# A nanobody against a Mesorhizobium ferredoxin subunit

An arginine, with its long hydrocarbon stem and charged tip, stands among acidic and nonpolar residues on the surface of the non-heme iron oxygenase ferredoxin subunit from an unclassified Mesorhizobium. The binder here is a nanobody that covers this site. All structures and binding effects described are computed, not measured.

Target sequence: MANEKWVEAVGITDVPVDDVVRWDHEGLSYAIYRLGGDEFFASSNICTHEHAYLSEGFLEHGVIECPRHSGRFDVRTGDPLGAPVCDAVKIFPVKVENGSVFVQVEG

Starting nanobody: QVQLQESGGGLVQAGGSLRLSCAASGSISDNDVFTWYRQAPGKQREWVATMIPEDLIYYASSVEGRFTLSRDNAKNTVYLQMNSLKPEDTAVYYCNLYQTGVFYWGQGTQVTVSS

In silico complex, binder last:
């Protein structure tokens, strides 16, 4: 069904290797991650445990650690990796075209 | 195209053990991510355990200390050792592989824990 609304978010050079940046779009905050090997991922930027921005956390080995309560999520799947217990974070498909990261947002 | 085959499920008494296997049809590498999920009838799929690169492993709190995830690269297989099983562990267990931008799913293996 028609949920292929791709939005140009950031340039690939705007996301440092093994790091995360914030991208806001239409009143929602997203986190855009870059893993070595030029892989990009996107999630909601709001930690499901508390109102904290994942983009302000620490990213290592594809695991983003929330800055407030050390909740951890796999940026590939959104899975909450261990304690503290929380809901998964929402993941959004991404693609890279013409030097930019596109995010498939919910229409 | 990688195919995943889970095996090792079955019926076991509470307190017992099972070892699940997830065999990949193609080569796997240390950069691959393996995840086990489970789904009980009428419930949403639940995350169980993930192995990420560098053999870092994370477990759901409901299974930590009882389940152990391991890998045998020579056999292109990951294992989930499940000890001290409880009736609430009853579910279909699914293996998932993330490899080079693609997610692959197995078809699942049933684990039934009787009281």
């Amino acid at each position: 069904m028609a949920n292929e609304k791709w939005v140009e978010a950031v340039g690939i050079t705007d996301v440092p290797v093994d790091d995360v940046v914030r991208w806001d779009h239409e009143g929602l905050s997203y986190a855009i991650y870059r893993l070595g090997g030029d892989e990009f991922f996107a999630s909601s930027n709001i930690c499901t445990h508390e109102h904290a921005y994942l983009s302000e956390g620490f990213l290592e080995h594809g695991v983003i650690e929330c800055p407030r309560h050390s909740g951890r999520f796999d940026v590939r799947t959104g899975d909450p990796l261990g304690a503290p217990v929380c809901d998964a974070v929402k993941i959004f498909p991404v693609k890279v075209e013409n030097g930019s990261v596109f995010v498939q947002v919910e229409g | 195209q990688v195919q995943l085959q889970e095996s090792g499920g079955g019926l076991v008494q509470a307190g017992g053990s099972l070892r699940l296997s997830c065999a990949a049809s193609g080569s796997i590498s240390d950069n691959d991510v393996f995840t086990w999920y489970r789904q009980a009838p009428g419930k949403q799929r639940e995350w169980v355990a993930t192995m990420i690169p560098e053999d870092l492993i994370y477990y759901a709190s409901s299974v930590e200390g009882r389940f152990t995830l391991s890998r045998d690269n020579a056999k292109n297989t990951v294992y989930l050792q499940m000890n001290s099983l409880k009736p609430e562990d009853t579910a279909v267990y699914y293996c998932n592989l993330y490899q080079t931008g693609v997610f692959y799913w197995g078809q699942g293996t049933q684990v039934t824990v009787s009281s």

Numbering runs sequentially along each chain, without an antibody scheme. Each candidate is made from the best design so far and compared with it. Changes are always in the binder.

## Around target R76, D74 and D79

Q: Binder Y98, in CDR3, hydrogen-bonds to target E39 and rests against F41 and R76. What follows from Y to L at position 98?

A: Predicted binding is greatly reduced, and no reliable pose emerges. Leucine has neither a hydroxyl for E39 nor a flat ring for F41 and R76, which may explain the loss.

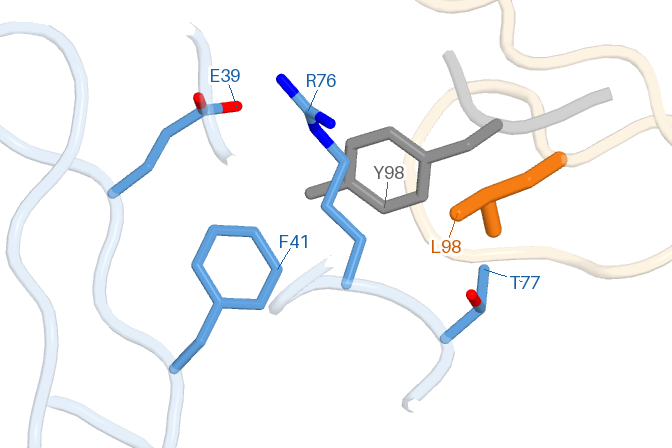
Y to L at position 98 near target E39, F41, R76 and T77, with the old side chain gray, the new one orange and target residues blue. These views use one predicted model apiece and draw its polar contacts as dashes; the description keeps to bonds found in a majority of the models.

Q: V33 in CDR1 touches target R76, and L56 in CDR2 touches target H61. How do V to E at position 33 and L to H at position 56 fare?

A: The pair brings a large predicted loss and an uncertain placement. Both changes make a nonpolar contact polar, and either could be responsible.

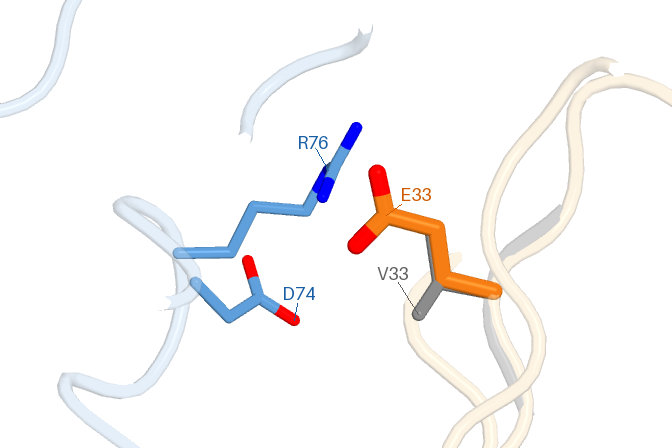
V to E at position 33, overlaid on the earlier pose, with target D74 and R76.

Q: T50 in CDR2 grazes target D74, D79 and L81, while F103 in CDR3 lies against R76 and T77. What about T to K at position 50 with F to I at position 103?

A: This candidate is predicted to bind far worse, and its pose is unresolved. Lysine may be too long despite its complementary charge, or the missing ring may be the problem.

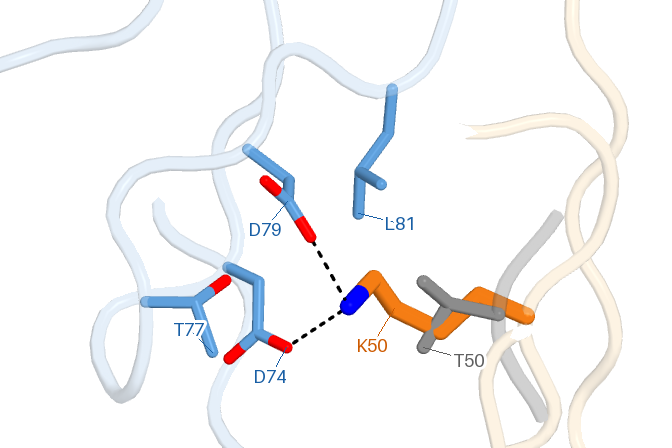
T to K at position 50, with target D74, T77, D79 and L81.

Q: Y98 and F103 both contact target R76. What happens with Y to H at position 98 and F to Y at position 103?

A: The combination is computed to be strongly unfavorable, with no dependable pose. Both positions stay aromatic, so ring size or polarity probably matters at one or both.

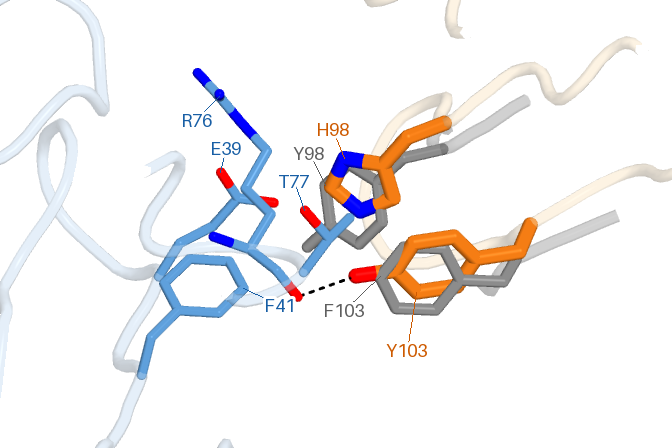
Y to H at position 98 and F to Y at position 103, with target E39, F41, R76 and T77.

Q: T50 has only glancing contact with target D74, D79 and L81. What does T to D at position 50 do alone?

A: Predicted binding falls sharply, and the binder cannot be placed reliably. A carboxylate beside D74 and D79 is probably repelled.

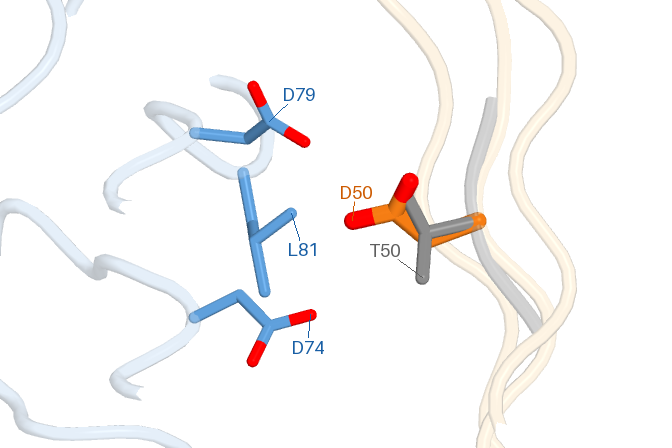
T to D at position 50, overlaid on the earlier pose, with target D74, D79 and L81.

## The CDR2 and CDR3 contacts

Q: Y58 in CDR2 covers target V63, R72 and L81. What is the effect of Y to D at position 58?

A: Predicted binding is reduced. The pose shifts and D58 forms a salt bridge with R72, which apparently does not repay the ring's lost packing.

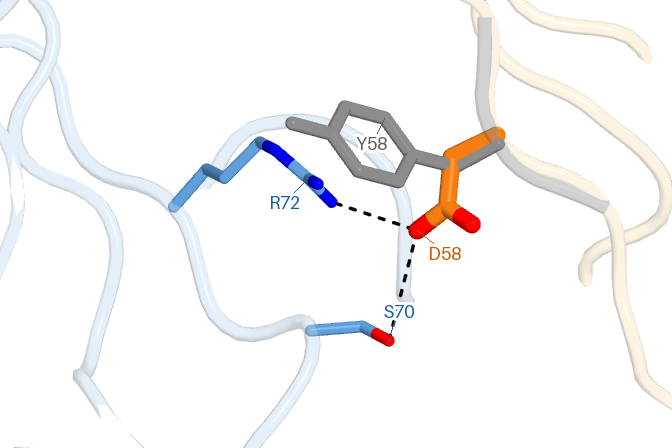
Y to D at position 58, with the old binder overlaid on the new pose, beside target S70 and R72.

Q: I52 in CDR2 leans on target H61, and Y98 meets E39, F41 and R76. How about I to T at position 52 with Y to A at position 98?

A: A large loss is predicted, without a trustworthy pose. Both side chains shrink, presumably giving up packing, but their effects cannot be separated.

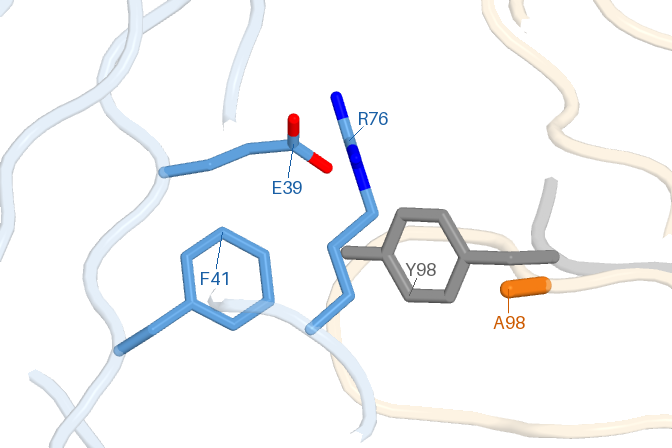
Y to A at position 98, overlaid on the earlier pose, with target E39, F41 and R76.

Q: F103 sits against target R76 and T77. What comes of F to Q at position 103?

A: The change is computed to be unfavorable, and the pose is uncertain. A flexible amide probably covers the arginine less well than a ring does.

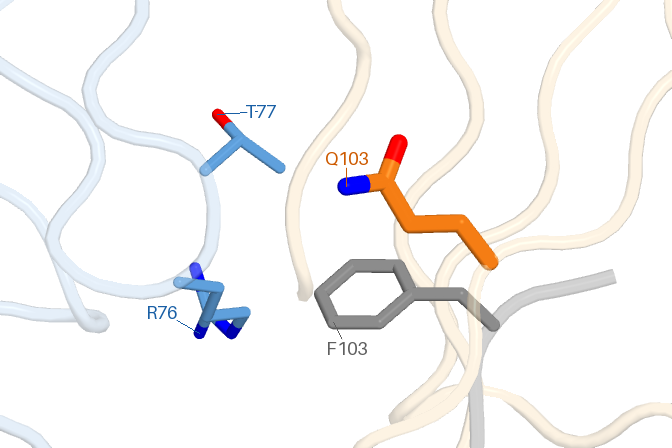
F to Q at position 103, with target R76 and T77.

Q: G101 in CDR3 only brushes target E39. What follows from G to R at position 101?

A: Predicted binding is improved, and this becomes the best design so far. R101 makes a salt bridge with target D38, hydrogen-bonds to its backbone and lies along E39. A long, positive side chain seems to suit this acidic patch, which glycine hardly reaches.

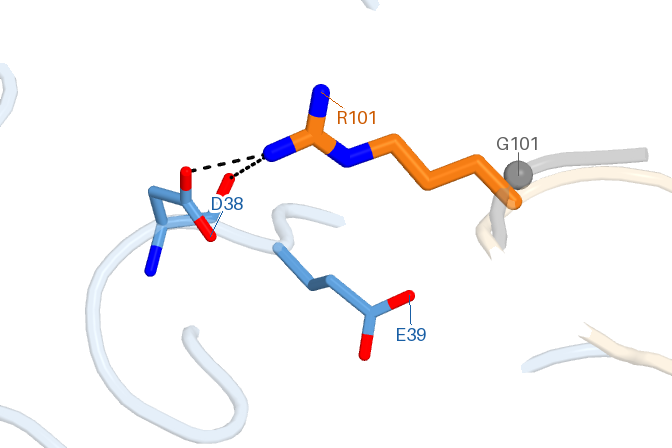
G to R at position 101, with target D38 and E39.

Q: In CDR2, E54 contacts target H61 and Y59 skims G82. What about E to N at position 54 with Y to E at position 59?

A: Predicted binding is much reduced, and no clear pose forms. These modest contacts do not explain so large an effect.

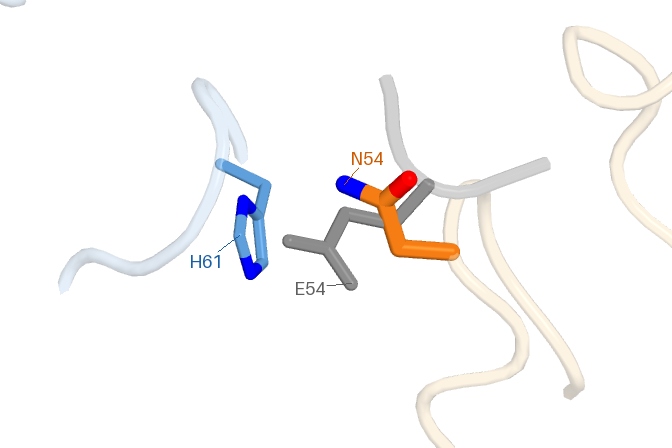
E to N at position 54, with target H61.

## Binder position 35 and the CDR2 face

Q: T35 in CDR1 scarcely reaches target D79, and L56 rests on H61. How do T to Y at position 35 and L to I at position 56 fare?

A: The pair gives a predicted gain, and both changes are carried forward. Y35 hydrogen-bonds to target D74 and packs against D74 and T77, Y98 settles against E39, and I56 largely withdraws from H61. The tyrosine's reach is a plausible cause, though neither change is tested alone.

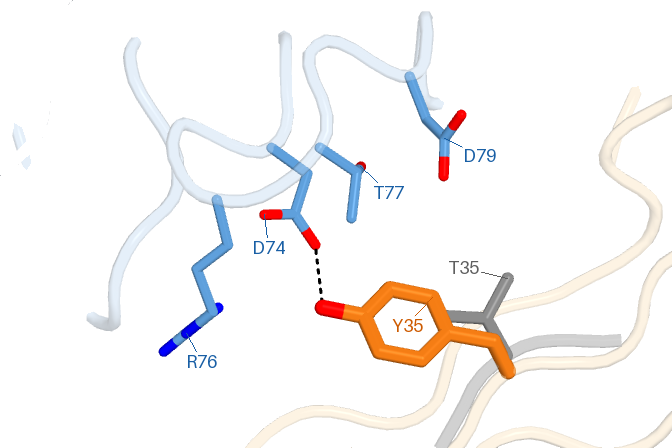
T to Y at position 35, with target D74, R76, T77 and D79.

Q: Y35 now engages target D74 and T77, while Y58 covers V63, R72 and L81. What happens with Y to T at position 35 and Y to F at position 58?

A: This candidate is predicted to bind worse. T35 only grazes D79, and F58 keeps V63 and L81 but loses R72. I56 regains H61, while Y98 stops packing on E39. Losing either tyrosine could account for the result.

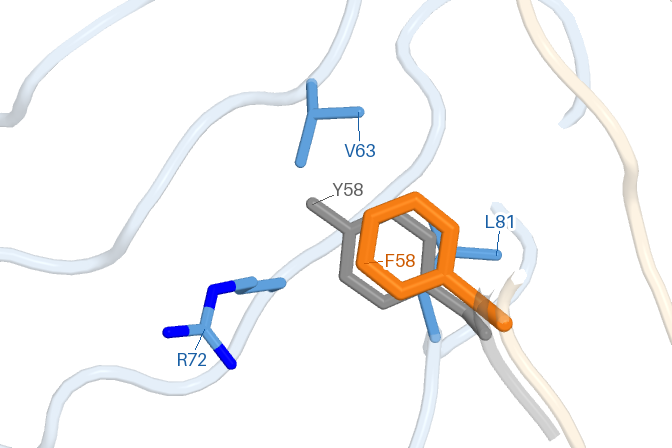
Y to F at position 58, with target V63, R72 and L81.

Q: Y35 bonds to target D74, and Y59 lightly touches G82. What about Y to D at position 35 with Y to T at position 59?

A: The predicted loss is large, and the placement is unreliable. D35 may be repelled by target D74 and D79, although the change at 59 could contribute.

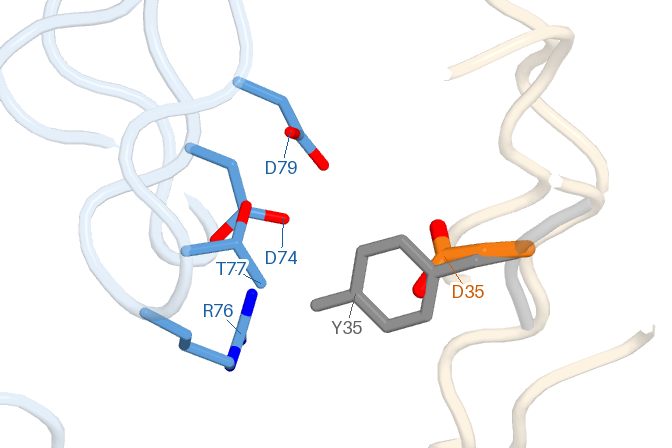
Y to D at position 35, overlaid on the earlier pose, with target D74, R76, T77 and D79.

## Across the site from target E39 to H61

Q: Y98 hydrogen-bonds to target E39 and packs against E39 and R76. What does Y to W at position 98 do?

A: It is computed to be strongly unfavorable. W98 lies against F41 and R76 but loses E39. Every replacement tried here lacks tyrosine's hydroxyl, suggesting that its bond to E39 matters.

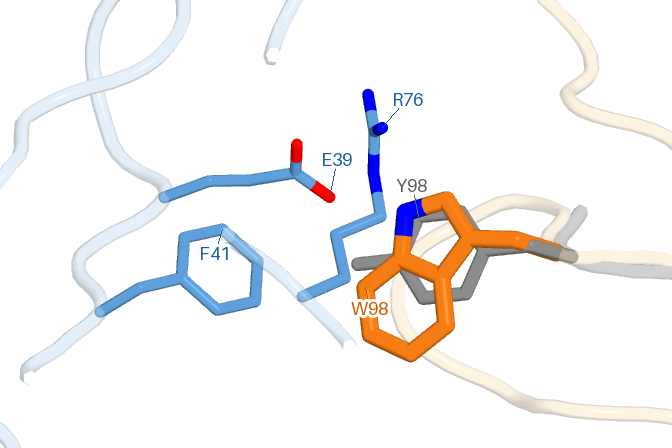
Y to W at position 98, with target E39, F41 and R76.

Q: I52 now touches target H61 and V63. What follows from I to N at position 52?

A: Predicted binding drops steeply, with no settled pose. A polar amide probably fits poorly against this ring and its nonpolar neighbor.

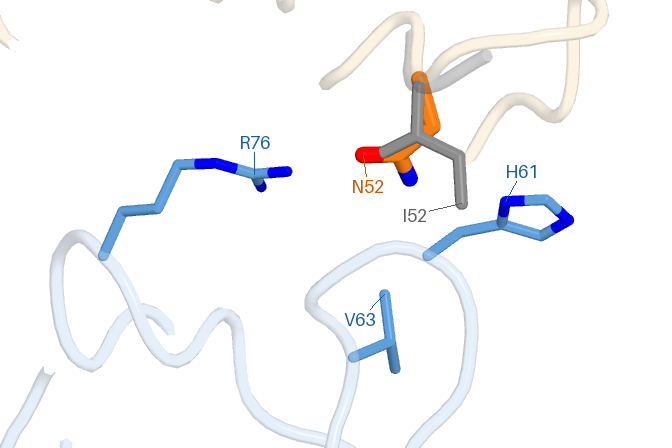
I to N at position 52, overlaid on the earlier pose, with target H61, V63 and R76.

Q: I52 meets target H61 and V63, whereas Q99 in CDR3 has no lasting target contact. How about I to V at position 52 with Q to R at position 99?

A: The candidate is predicted to bind better and becomes the best design so far. V52 keeps H61 but leaves V63, binder P53 moves onto H61, and R99 also finds no lasting partner. The smaller nonpolar side chain may let the loop settle, or the added charge may suit the acidic target. The credit cannot be assigned.

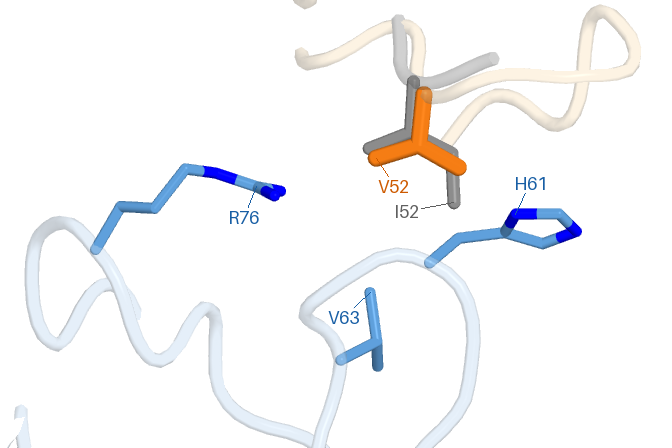
I to V at position 52, with target H61, V63 and R76.

Q: F103 still lies against target R76 and T77. How does F to Q at position 103 fare in this design?

A: This time the predicted loss is large, again without a reliable pose. The contacts gained elsewhere apparently cannot stand in for the ring.

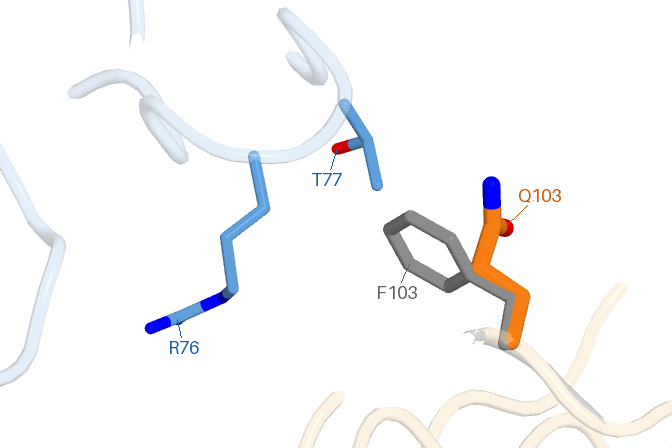
F to Q at position 103, overlaid on the earlier pose, with target R76 and T77.

Q: Y35 hydrogen-bonds to target D74 and R76 and packs against D74 and T77, while E54 touches H61. What about Y to K at position 35 with E to S at position 54?

A: Predicted binding is greatly reduced. K35 forms salt bridges with D74 and D79 and a hydrogen bond to T77, and the R101 backbone bonds to E39. S54 keeps H61, but P53 loses it. The new bonds may not offset the missing ring and the cost of burying a charge, though the change at 54 may share the blame.

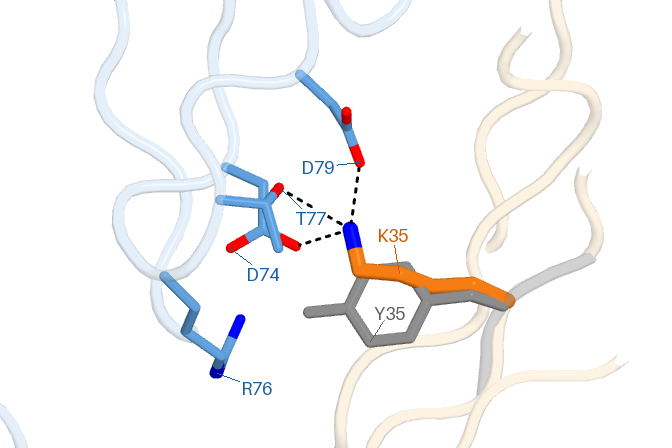
Y to K at position 35, with target D74, R76, T77 and D79.

## The whole interface

The best design overall carries Y35, V52, I56, R99 and R101. It is predicted to bind far better than the starting nanobody, with a confidently modelled interface.

Final nanobody: QVQLQESGGGLVQAGGSLRLSCAASGSISDNDVFYWYRQAPGKQREWVATMVPEDIIYYASSVEGRFTLSRDNAKNTVYLQMNSLKPEDTAVYYCNLYRTRVFYWGQGTQVTVSS

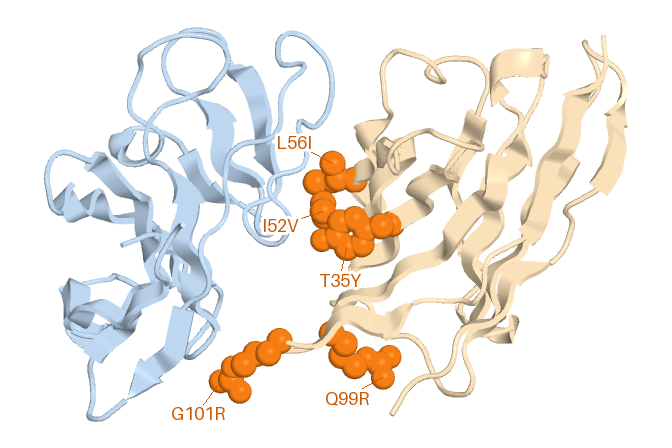
The final complex, with the target pale blue, the binder pale orange and side chains that differ from the start as orange spheres.

The predictions favor aromatic cover around target R76: binder Y98, whose hydroxyl reaches E39, F103 beside T77, and Y35, which also bonds to D74. Binder V33 adds nonpolar packing on R76. Framework Y37 bonds to target D79, and W47 covers D79, P80 and L81, though neither is varied.

They also favor tyrosine at binder position 58 over target V63, R72 and L81, and a branched nonpolar residue at 52 against H61, alongside P53 and E54. Arginine at 101 suits the acidic edge, although in the final model it packs on target E39 without its earlier salt bridge to D38.

The predictions argue against replacing Y98 or F103, putting acids near target D74 and D79, making position 52 polar, or trading a well-packed ring for a salt bridge.